Nanobody recognition of an ImmA/IrrE family metallo-endopeptidase

The target is an ImmA/IrrE family metallo-endopeptidase from Coriobacteriales, possibly one domain of the protein, and the binder is a nanobody (VHH). All structures and outcomes described here come from computation, not from experiment.

Target sequence: MDTHDYGVEVPPKSRMDLTKDAHAVHRLVGYKGDKPFPIVDFFEFVLPLLYDDFDSEIVSTSDLGDKFGETYPDRHLIRLREEVYDGAVDGDPFSRMTIAHEVGHLLEHEGVPRALARNAASKSIPAYKSSEWQANAFAGALLMPASKILDLTPDEVSESFQVTKTAARTQCAAIAKGEKWCRALRL

Starting design: EVQLVESGGGVVQPGGSLRLSCAASGSITSNNTVAWYRQAPGKQRELVALIFPDDLTVSADSVKGRFTISRVNAKDTVYLQMNSLRPEDTALYYCYMLKRNAGSRREYWGQGTLVTVSS

Predicted complex (target, then binder):
């Protein structure tokens, strides 16, 4: 039932922190939230601008085991299954979310001290210190601009921004809890 | 077949301006990401600016505020307006376009146009 992968322990970040980071990316590319975020072009062209040594690998399923993507933040490397890359090119919501998740790891998890080693019980890591939760929260904020979705249903968000219905529900619920600061954030 | 032809390079003094043009055969720049890259002698090629199909643009920090990329779809041409030029902008400038669909990727490069900024 619980499909959460808590990943490793990282320095704490709130959803507001991660939303501000996602909005900085929106400002960088001039994204106004009137159409789906151009995640594939961002991945291929903008990340190399942000990191001189950025590299990406599109690999077979056998090279990633059961993962759809993998990020090495300190190497500035993102690896993706071929089907994820191709799916995102075709507009597939799951694939788009997967790439955004890996971008989240790249942008948020560089230089994480090894002293924050993964706890033996993954449930002992609070969400705001979980690498996987942080990457998911960043991905949601990147693809689903907080100020543009406040008055939309999850189905409308899923359709308008080409994201999964599950991701849309999660983002809408989180935004509803933080409505005042979401409205105050300028895009 | 798509061919990209750059023009507009030349010699200019620091503080000057140039406008580079990238003309494409085949009327396809409006549907694809188009970029300008540059390569200075002894250095690796670097992205300068790009324009997305929906006309969003991104520029490298070293040129932000000085260079502007734009597109005129009726002419199937992308421009790079370069203002406040500096000696470190001296390079061979390449137009680049990526055309991709699921399962296929094709890159197109122009021949390059030389920009020299000298005092």
């Amino acid at each position: 039932m619980d499909t959460h992968d808590y990943g490793v322990e990282v320095p704490p970040k709130s959803r507001m922190d991660l939303t501000k980071d996602a909005h900085a990316v929106h400002r960088l590319v001039g994204y106004k939230g009137d159409k789906p975020f151009p995640i594939v072009d961002f991945f291929e062209f903008v990340l190399p601008l942000l990191y001189d040594d950025f590299d990406s690998e599109i690999v077979s399923t056998s090279d990633l085991g059961d993962k759809f993507g993998e990020t090495y933040p300190d190497r500035h490397l993102i690896r993706l299954r071929e089907e994820v890359y191709d799916g995102a090119v075709d507009g597939d919501p799951f694939s788009r979310m997967t790439i955004a998740h890996e971008v989240g790891h790249l942008l948020e998890h560089e230089g994480v001290p090894r002293a924050l080693a993964r706890n033996a019980a993954s449930k002992s890591i609070p969400a705001y210190k979980s690498s996987e939760w942080q990457a998911n929260a960043f991905a949601g904020a990147l693809l689903m601009p907080a100020s543009k979705i406040l008055d939309l249903t999850p189905d409308e968000v899923s359709e308008s921004f080409q994201v999964t219905k599950t991701a849309a529900r999660t983002q809408c619920a989180a935004i509803a809890k933080g409505e005042k600061w979401c409205r105050a954030l300028r895009l | 077949e798509v061919q990209l032809v750059e023009s507009g390079g030349g010699v200019v003094q620091p503080g000057g301006s140039l406008r580079l043009s990238c003309a494409a055969s085949g009327s396809i720049t409006s549907n694809n990401t188009v970029a300008w890259y540059r390569q200075a002698p002894g250095k690796q090629r670097e992205l300068v600016a790009l324009i997305f199909p929906d006309d969003l643009t991104v520029s490298a920090d070293s040129v932000k505020g000085r260079f502007t990329i734009s597109r005129v779809n009726a002419k199937d041409t992308v421009y790079l307006q370069m203002n406040s030029l500096r000696p470190e902008d001296t390079a061979l400038y390449y137009c680049y376009m990526l055309k991709r669909n699921a399962g296929s990727r094709r890159e197109y490069w122009g021949q390059g146009t030389l920009v020299t900024v000298s005092s």

Residues are numbered sequentially along each chain, without an antibody numbering scheme. The starting design sits on a largely helical surface, surrounding target F45 with T33 of CDR1, L50 of CDR2, and Y96 and L98 of CDR3. Framework L47 rests on target L49, while CDR2 residues F52, D54, L56 and V58 spread over target V29, G30, Y31, K35, P38, D41 and L49. In CDR3, R100 forms salt bridges with target D41 and E44, and R105 engages target E44 and Y85. Each variant is compared with the working design, the best so far, which at first is the starting design.

1. S59L in CDR2 with L98G in CDR3 gives a poorer predicted binder. S59 only grazes target L49, and leucine finds no lasting contact. Glycine removes the side chain that lies against target F45, and this lost packing is the likelier cause. The starting design stays.

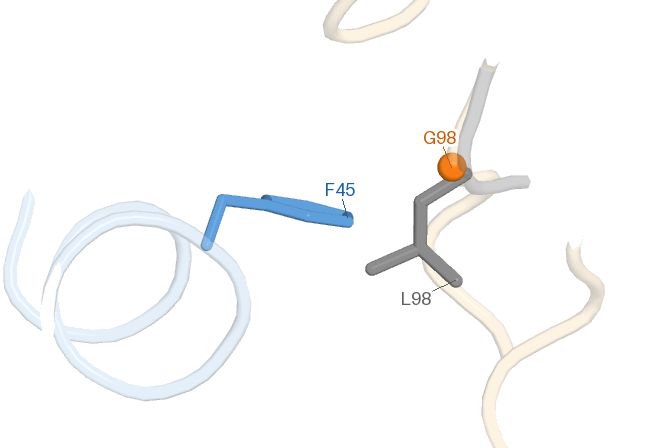
L98G beside target F45, with the old binder laid onto the new pose, the old side chain gray, the new residue orange and the target blue. Here and below, any dashes link polar atoms that lie close in one sampled model; the discussion ignores those that don't recur across predictions.

2. With T33K in CDR1 and N101I in CDR3, the variant scores about level with the working design and is not adopted. The nanobody takes a different pose: lysine hydrogen-bonds to the backbone of target L150, whereas threonine bonds to target D41 and touches F45. Position 101 loses its faint contact with target V89. The tie therefore says little about lysine at the original site.

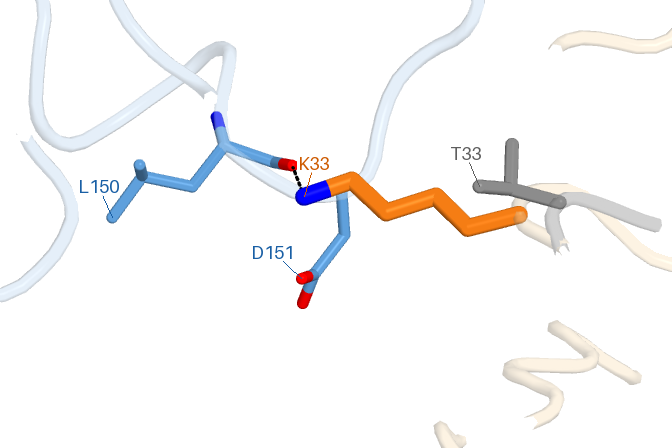
T33K near target L150 and D151, with the old binder laid onto the new pose.

3. L50K and S59W in CDR2, together with G103K in CDR3, score far below the working design and are discarded. No reliable pose emerges. Lysine at 50 would bring a charge where leucine covers target F45, tryptophan adds bulk near target L49, and lysine at 103 may constrain a backbone that hydrogen-bonds to target D86. Any of these could be responsible.

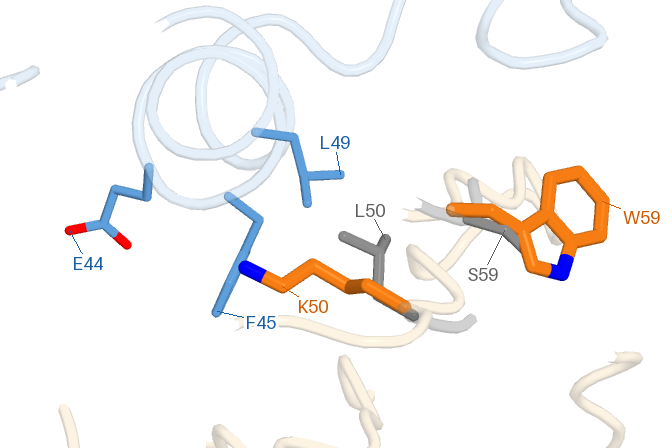
L50K and S59W laid onto the earlier design's pose, with target E44, F45 and L49.

4. The combination of F52L in CDR2 with N101R and R105L in CDR3 is a much poorer predicted binder and is dropped. The complex cannot be modelled with confidence. Leucine cannot reproduce the salt bridge from R105 to target E44 or its hydrogen bond to Y85, a plausible cost. However, the ring lying on target P38 and D41 also goes, and a charge arrives near target V89.

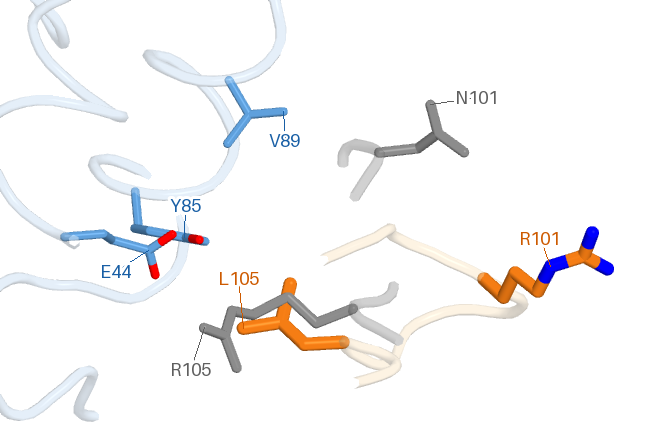
R105L and N101R laid onto the earlier design's pose, with target E44, Y85 and V89.

5. V58D in CDR2 and R100I in CDR3 put the variant far below the working design, which stands. No dependable pose is found, and both substitutions appear chemically mismatched. Aspartate replaces a valine nestled against nonpolar target V29 and L49, while isoleucine removes the positive charge that pairs with target D41 and E44.

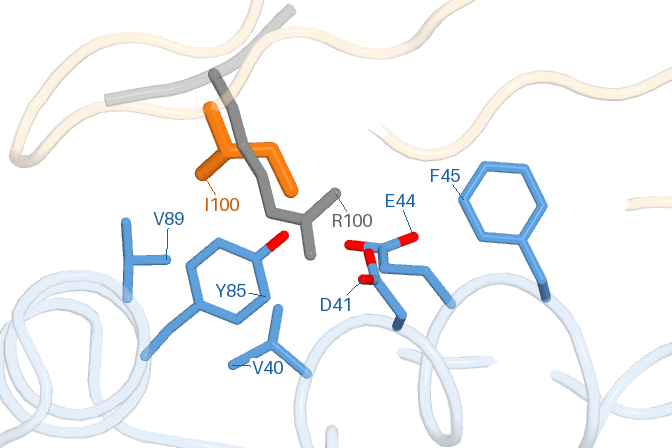
R100I with target V40, D41, E44, F45, Y85 and V89.

6. P53S in CDR2 with L98M in CDR3 yields a much better predicted binder, which becomes the working design. Proline, having no backbone NH, merely brushes target D41, whereas serine hydrogen-bonds to it through both backbone and side chain. Methionine keeps the contact with target F45 and reaches E44. Nearby, binder D54 gains a salt bridge and backbone hydrogen bond to target K35, and F52 reaches target V46, although R100 loses target V40, D41 and V89. A better-seated CDR2 may explain the gain, but neither substitution is tested alone.

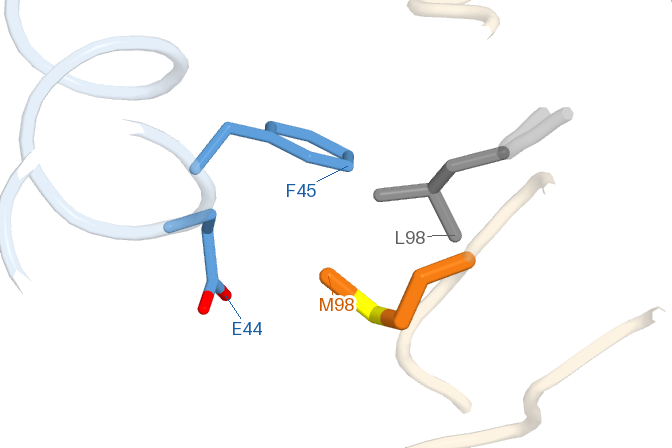
L98M against target E44 and F45.

7. D54G and L56G, both in CDR2, score below the working design and are not kept. Position 54 gives up its bonds to target K35, position 56 leaves target Y31, and the pose shifts. Binder T57 gains a backbone hydrogen bond to target V29 and R100 regains target D41, but S53 loses its side-chain bond to that aspartate. Two glycines probably leave this loop too little surface or too much freedom.

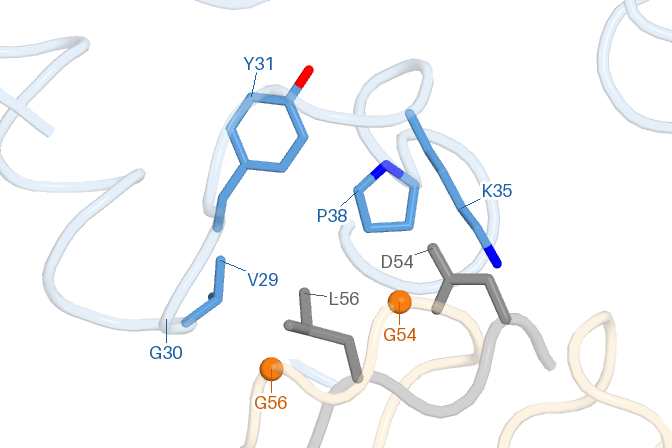
L56G and D54G near target V29, G30, Y31, K35 and P38.

8. T33V in CDR1 and F52M in CDR2 make a better predicted binder, and both are carried forward. Valine surrenders threonine's hydrogen bond to target D41 but stays on F45. Methionine contacts target V29, D41 and V46, where phenylalanine contacts P38, D41 and V46. Binder V58 picks up target L49 and R100 recovers its salt bridge to D41, while D54 loses its bridge to target K35. A flexible nonpolar chain may fit this hydrophobic patch better than a rigid ring, though the pair shares the credit.

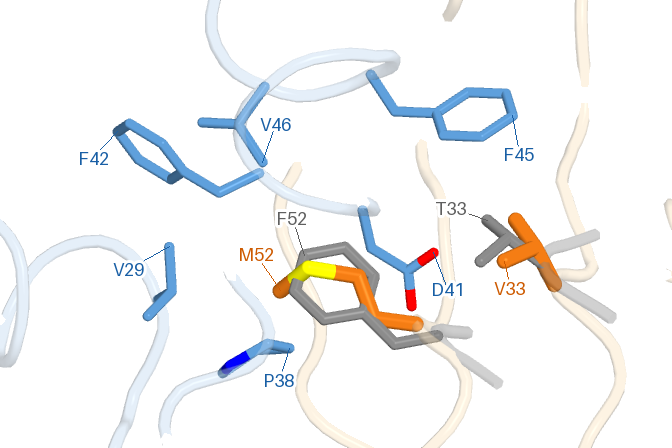
F52M and T33V among target V29, P38, D41, F42, F45 and V46.

9. S53I in CDR2, with Y96L and R100L in CDR3, scores far below the working design and is set aside. No convincing pose remains. The substitutions remove a hydroxyl bonded to target D41, an aromatic ring on F45, and the arginine bridging D41 and E44. As in variant 5, an aliphatic residue at 100 would leave these carboxylates without a partner, a plausible common cause.

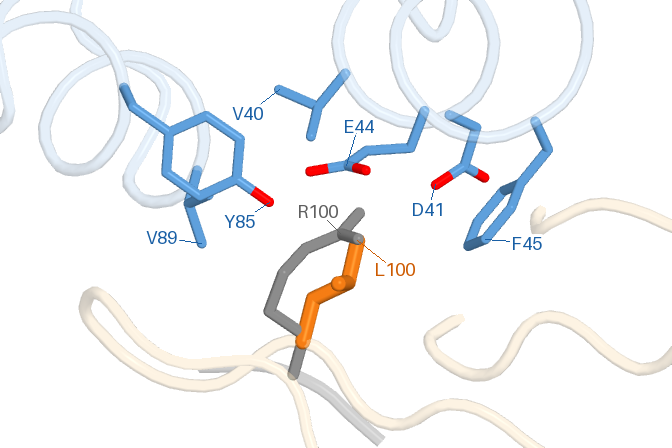
R100L with target V40, D41, E44, F45, Y85 and V89.

10. L56G and T57S in CDR2, plus R105H in CDR3, give a poorer predicted binder, so the working design is unchanged. Glycine abandons most of leucine's packing across target V29, G30, Y31 and P38. Histidine, shorter than arginine and mostly neutral, loses the salt bridge to target E44. New links from binder S57 to the backbone of target V29, and from binder D55 to target K35, apparently do not compensate.

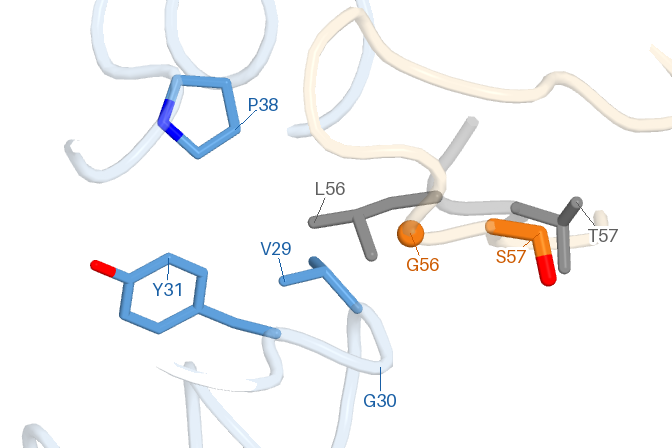
L56G and T57S beside target V29, G30, Y31 and P38.

11. With V33P in CDR1 and L50N in CDR2, the variant scores below the working design and is passed over. Both positions still touch target F45; proline adds target D41, and asparagine hydrogen-bonds to the F45 backbone. Elsewhere, binder R100 loses its salt bridge to target E44 and A102 leaves target D90. These losses, or the cost of burying a polar amide beside an aromatic ring, may outweigh the new contacts.

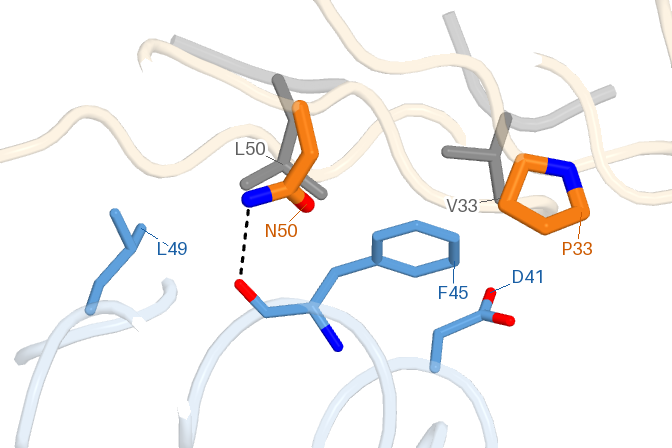
V33P and L50N with target D41, F45 and L49.

12. D54W in CDR2 with R100K in CDR3 is a poorer predicted binder and goes no further. Tryptophan stays on target K35 and hydrogen-bonds to the P36 backbone, but loses P38 and the bond to K35. Lysine pairs with target D41 alone, whereas arginine bridges both D41 and E44 and lies against V40 and V89. This suggests that the broad guanidinium group matters as well as the charge.

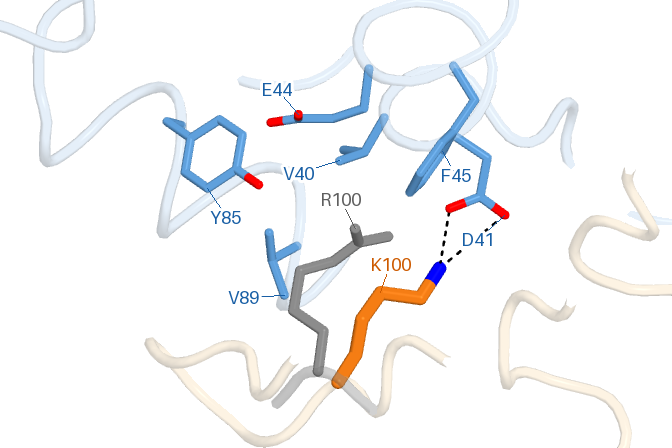
R100K with target V40, D41, E44, F45, Y85 and V89.

13. D54G and V58A in CDR2, with M98L in CDR3, score above the working design and replace it. Glycine largely releases target K35, alanine settles on target V46 instead of V29 and L49, and the restored leucine keeps F45. Binder T57 gains a backbone-to-backbone hydrogen bond with target V29 and R105 bonds to target Y85, while S53 loses its side-chain bond to D41. Smaller side chains may let CDR2 sit closer. Since D54G is acceptable here, the setback in variant 7 more likely involves L56G.

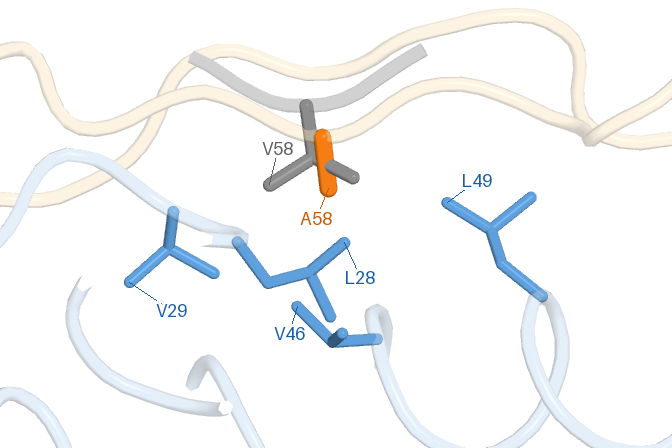
V58A among target L28, V29, V46 and L49.

14. T57D in CDR2 and L98G in CDR3 produce a much poorer predicted binder, and neither is retained. Position 57 loses its backbone bond to target V29, and position 98 loses target F45, echoing variant 1. Binder M52 and A58 also part from target P38 and V46, respectively, suggesting that the interface loosens beyond the substituted sites.

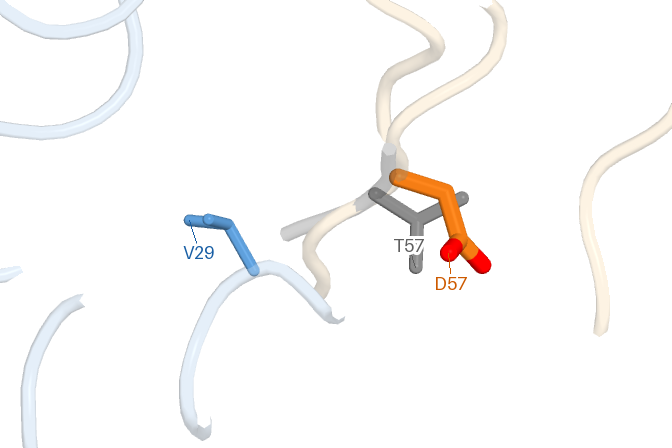
T57D beside target V29.

15. The variant carrying S30A in CDR1 and L56K and T57I in CDR2 scores far below the working design and is dropped. Position 30 loses only a glancing contact with target K35, and isoleucine preserves the backbone bond to target V29. Lysine keeps target Y31 and P38 and gains a salt bridge to D34, but leaves V29; binder M52 and A58 again lose packing. An exposed ion pair may be a poor exchange for nonpolar contact, though this does not fully explain so large a fall.

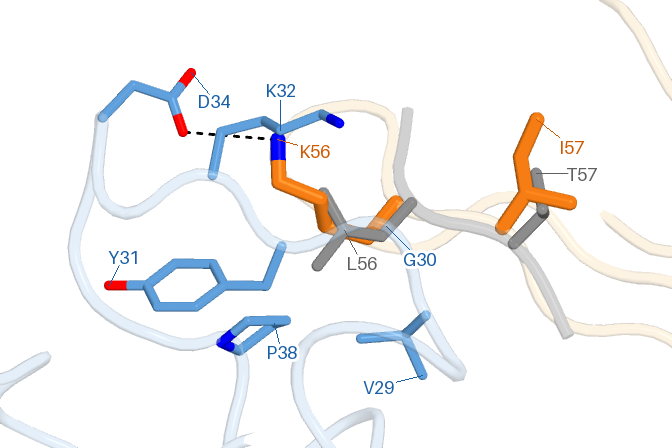
L56K and T57I with target V29, G30, Y31, K32, D34 and P38.

16. N31Y in CDR1, with L98D and A102Y in CDR3, leaves predicted binding about the same, and the working design stays. Position 31 makes no lasting contact in either form. Aspartate still lies on target F45, and tyrosine at 102 extends from target D90 to D86 and G87. That added surface may offset the lost bonds from binder R100 to target E44 and from R105 to Y85.

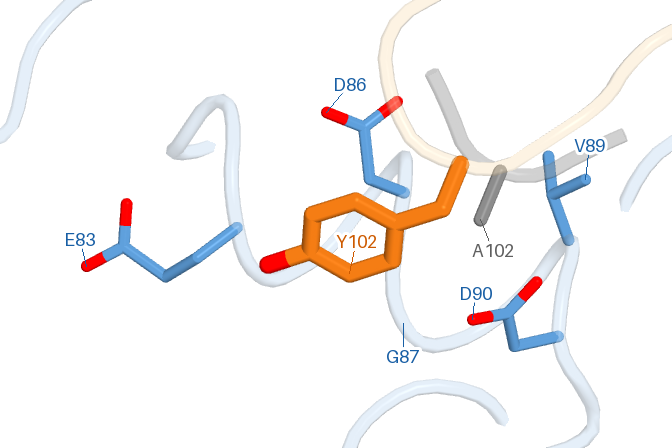
A102Y against target E83, D86, G87, V89 and D90.

17. S53L in CDR2 and N101L in CDR3 score about the same as the working design and are not adopted. Leucine at 53 rests on target P38 and hydrogen-bonds through its backbone to D41, both of which serine now only skims. Position 101 remains marginal to target V89. The serine hydroxyl thus seems dispensable, and the advantage over proline may lie in the backbone.

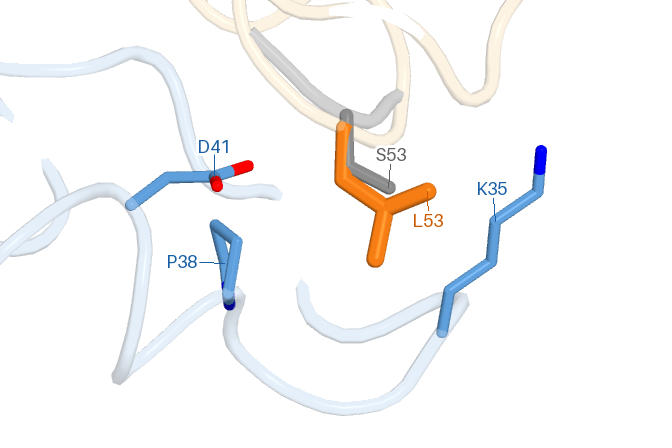
S53L near target K35, P38 and D41.

18. L56W and T57I in CDR2, with R100V in CDR3, make a much poorer predicted binder and are discarded. No pose is trustworthy. Tryptophan may crowd leucine's place among target V29, Y31 and P38, and isoleucine repeats a substitution from variant 15. Valine cannot replace the salt bridges to target D41 and E44, consistent with the other aliphatic residues tried at 100.

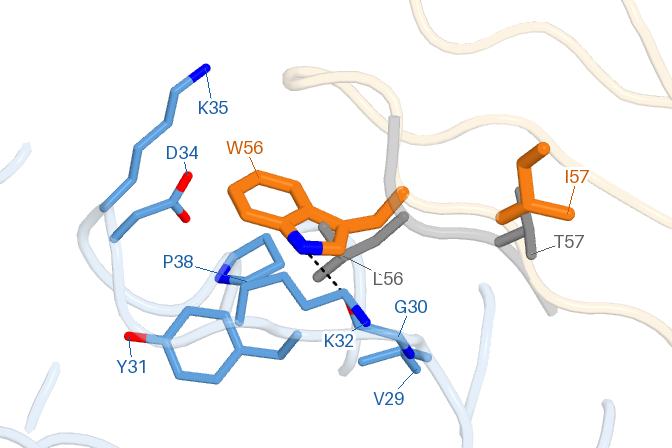
L56W and T57I with target V29, G30, Y31, K32, D34, K35 and P38.

The best design overall is variant 13, which differs from the start by T33V, F52M, P53S, D54G and V58A. It is a much better predicted binder than the starting design, with a confidently modelled interface.

Final design: EVQLVESGGGVVQPGGSLRLSCAASGSITSNNVVAWYRQAPGKQRELVALIMSGDLTASADSVKGRFTISRVNAKDTVYLQMNSLRPEDTALYYCYMLKRNAGSRREYWGQGTLVTVSS

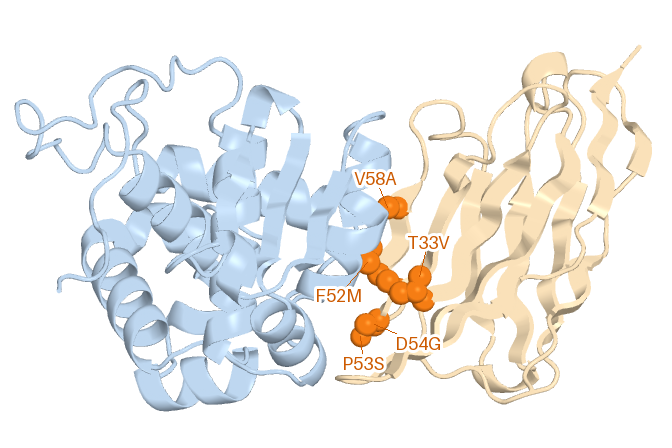
The whole final complex, with the target pale blue, the binder pale orange and the side chains that differ from the start as orange spheres.

Because substitutions come in groups, the preferences of individual positions are inferences. The predictions favor a largely nonpolar collar around target F45, supplied by binder V33, L50, Y96 and L98, with L47 on neighboring target L49. Position 98 appears to need a side chain that reaches the ring: leucine and methionine serve, and aspartate is tolerated in one combination. Over target V29, Y31, P38 and V46, the predictions favor flexible, medium-sized hydrophobic residues at binder 52 and 56, a small one at 58, and a backbone hydrogen bond from T57 to target V29. Position 53 accepts serine or leucine, and 54 needs no side chain. Target D41 and E44 are best met by arginine at binder 100, supported by R105 on E44 and Y85.

The predictions argue against replacing either arginine, placing glycine at 56 or 98, putting lysine or tryptophan at 56, or introducing charged or polar groups at 50 or a charge at 58. New polar bonds at the rim do not appear to repay the loss of central packing or salt bridges.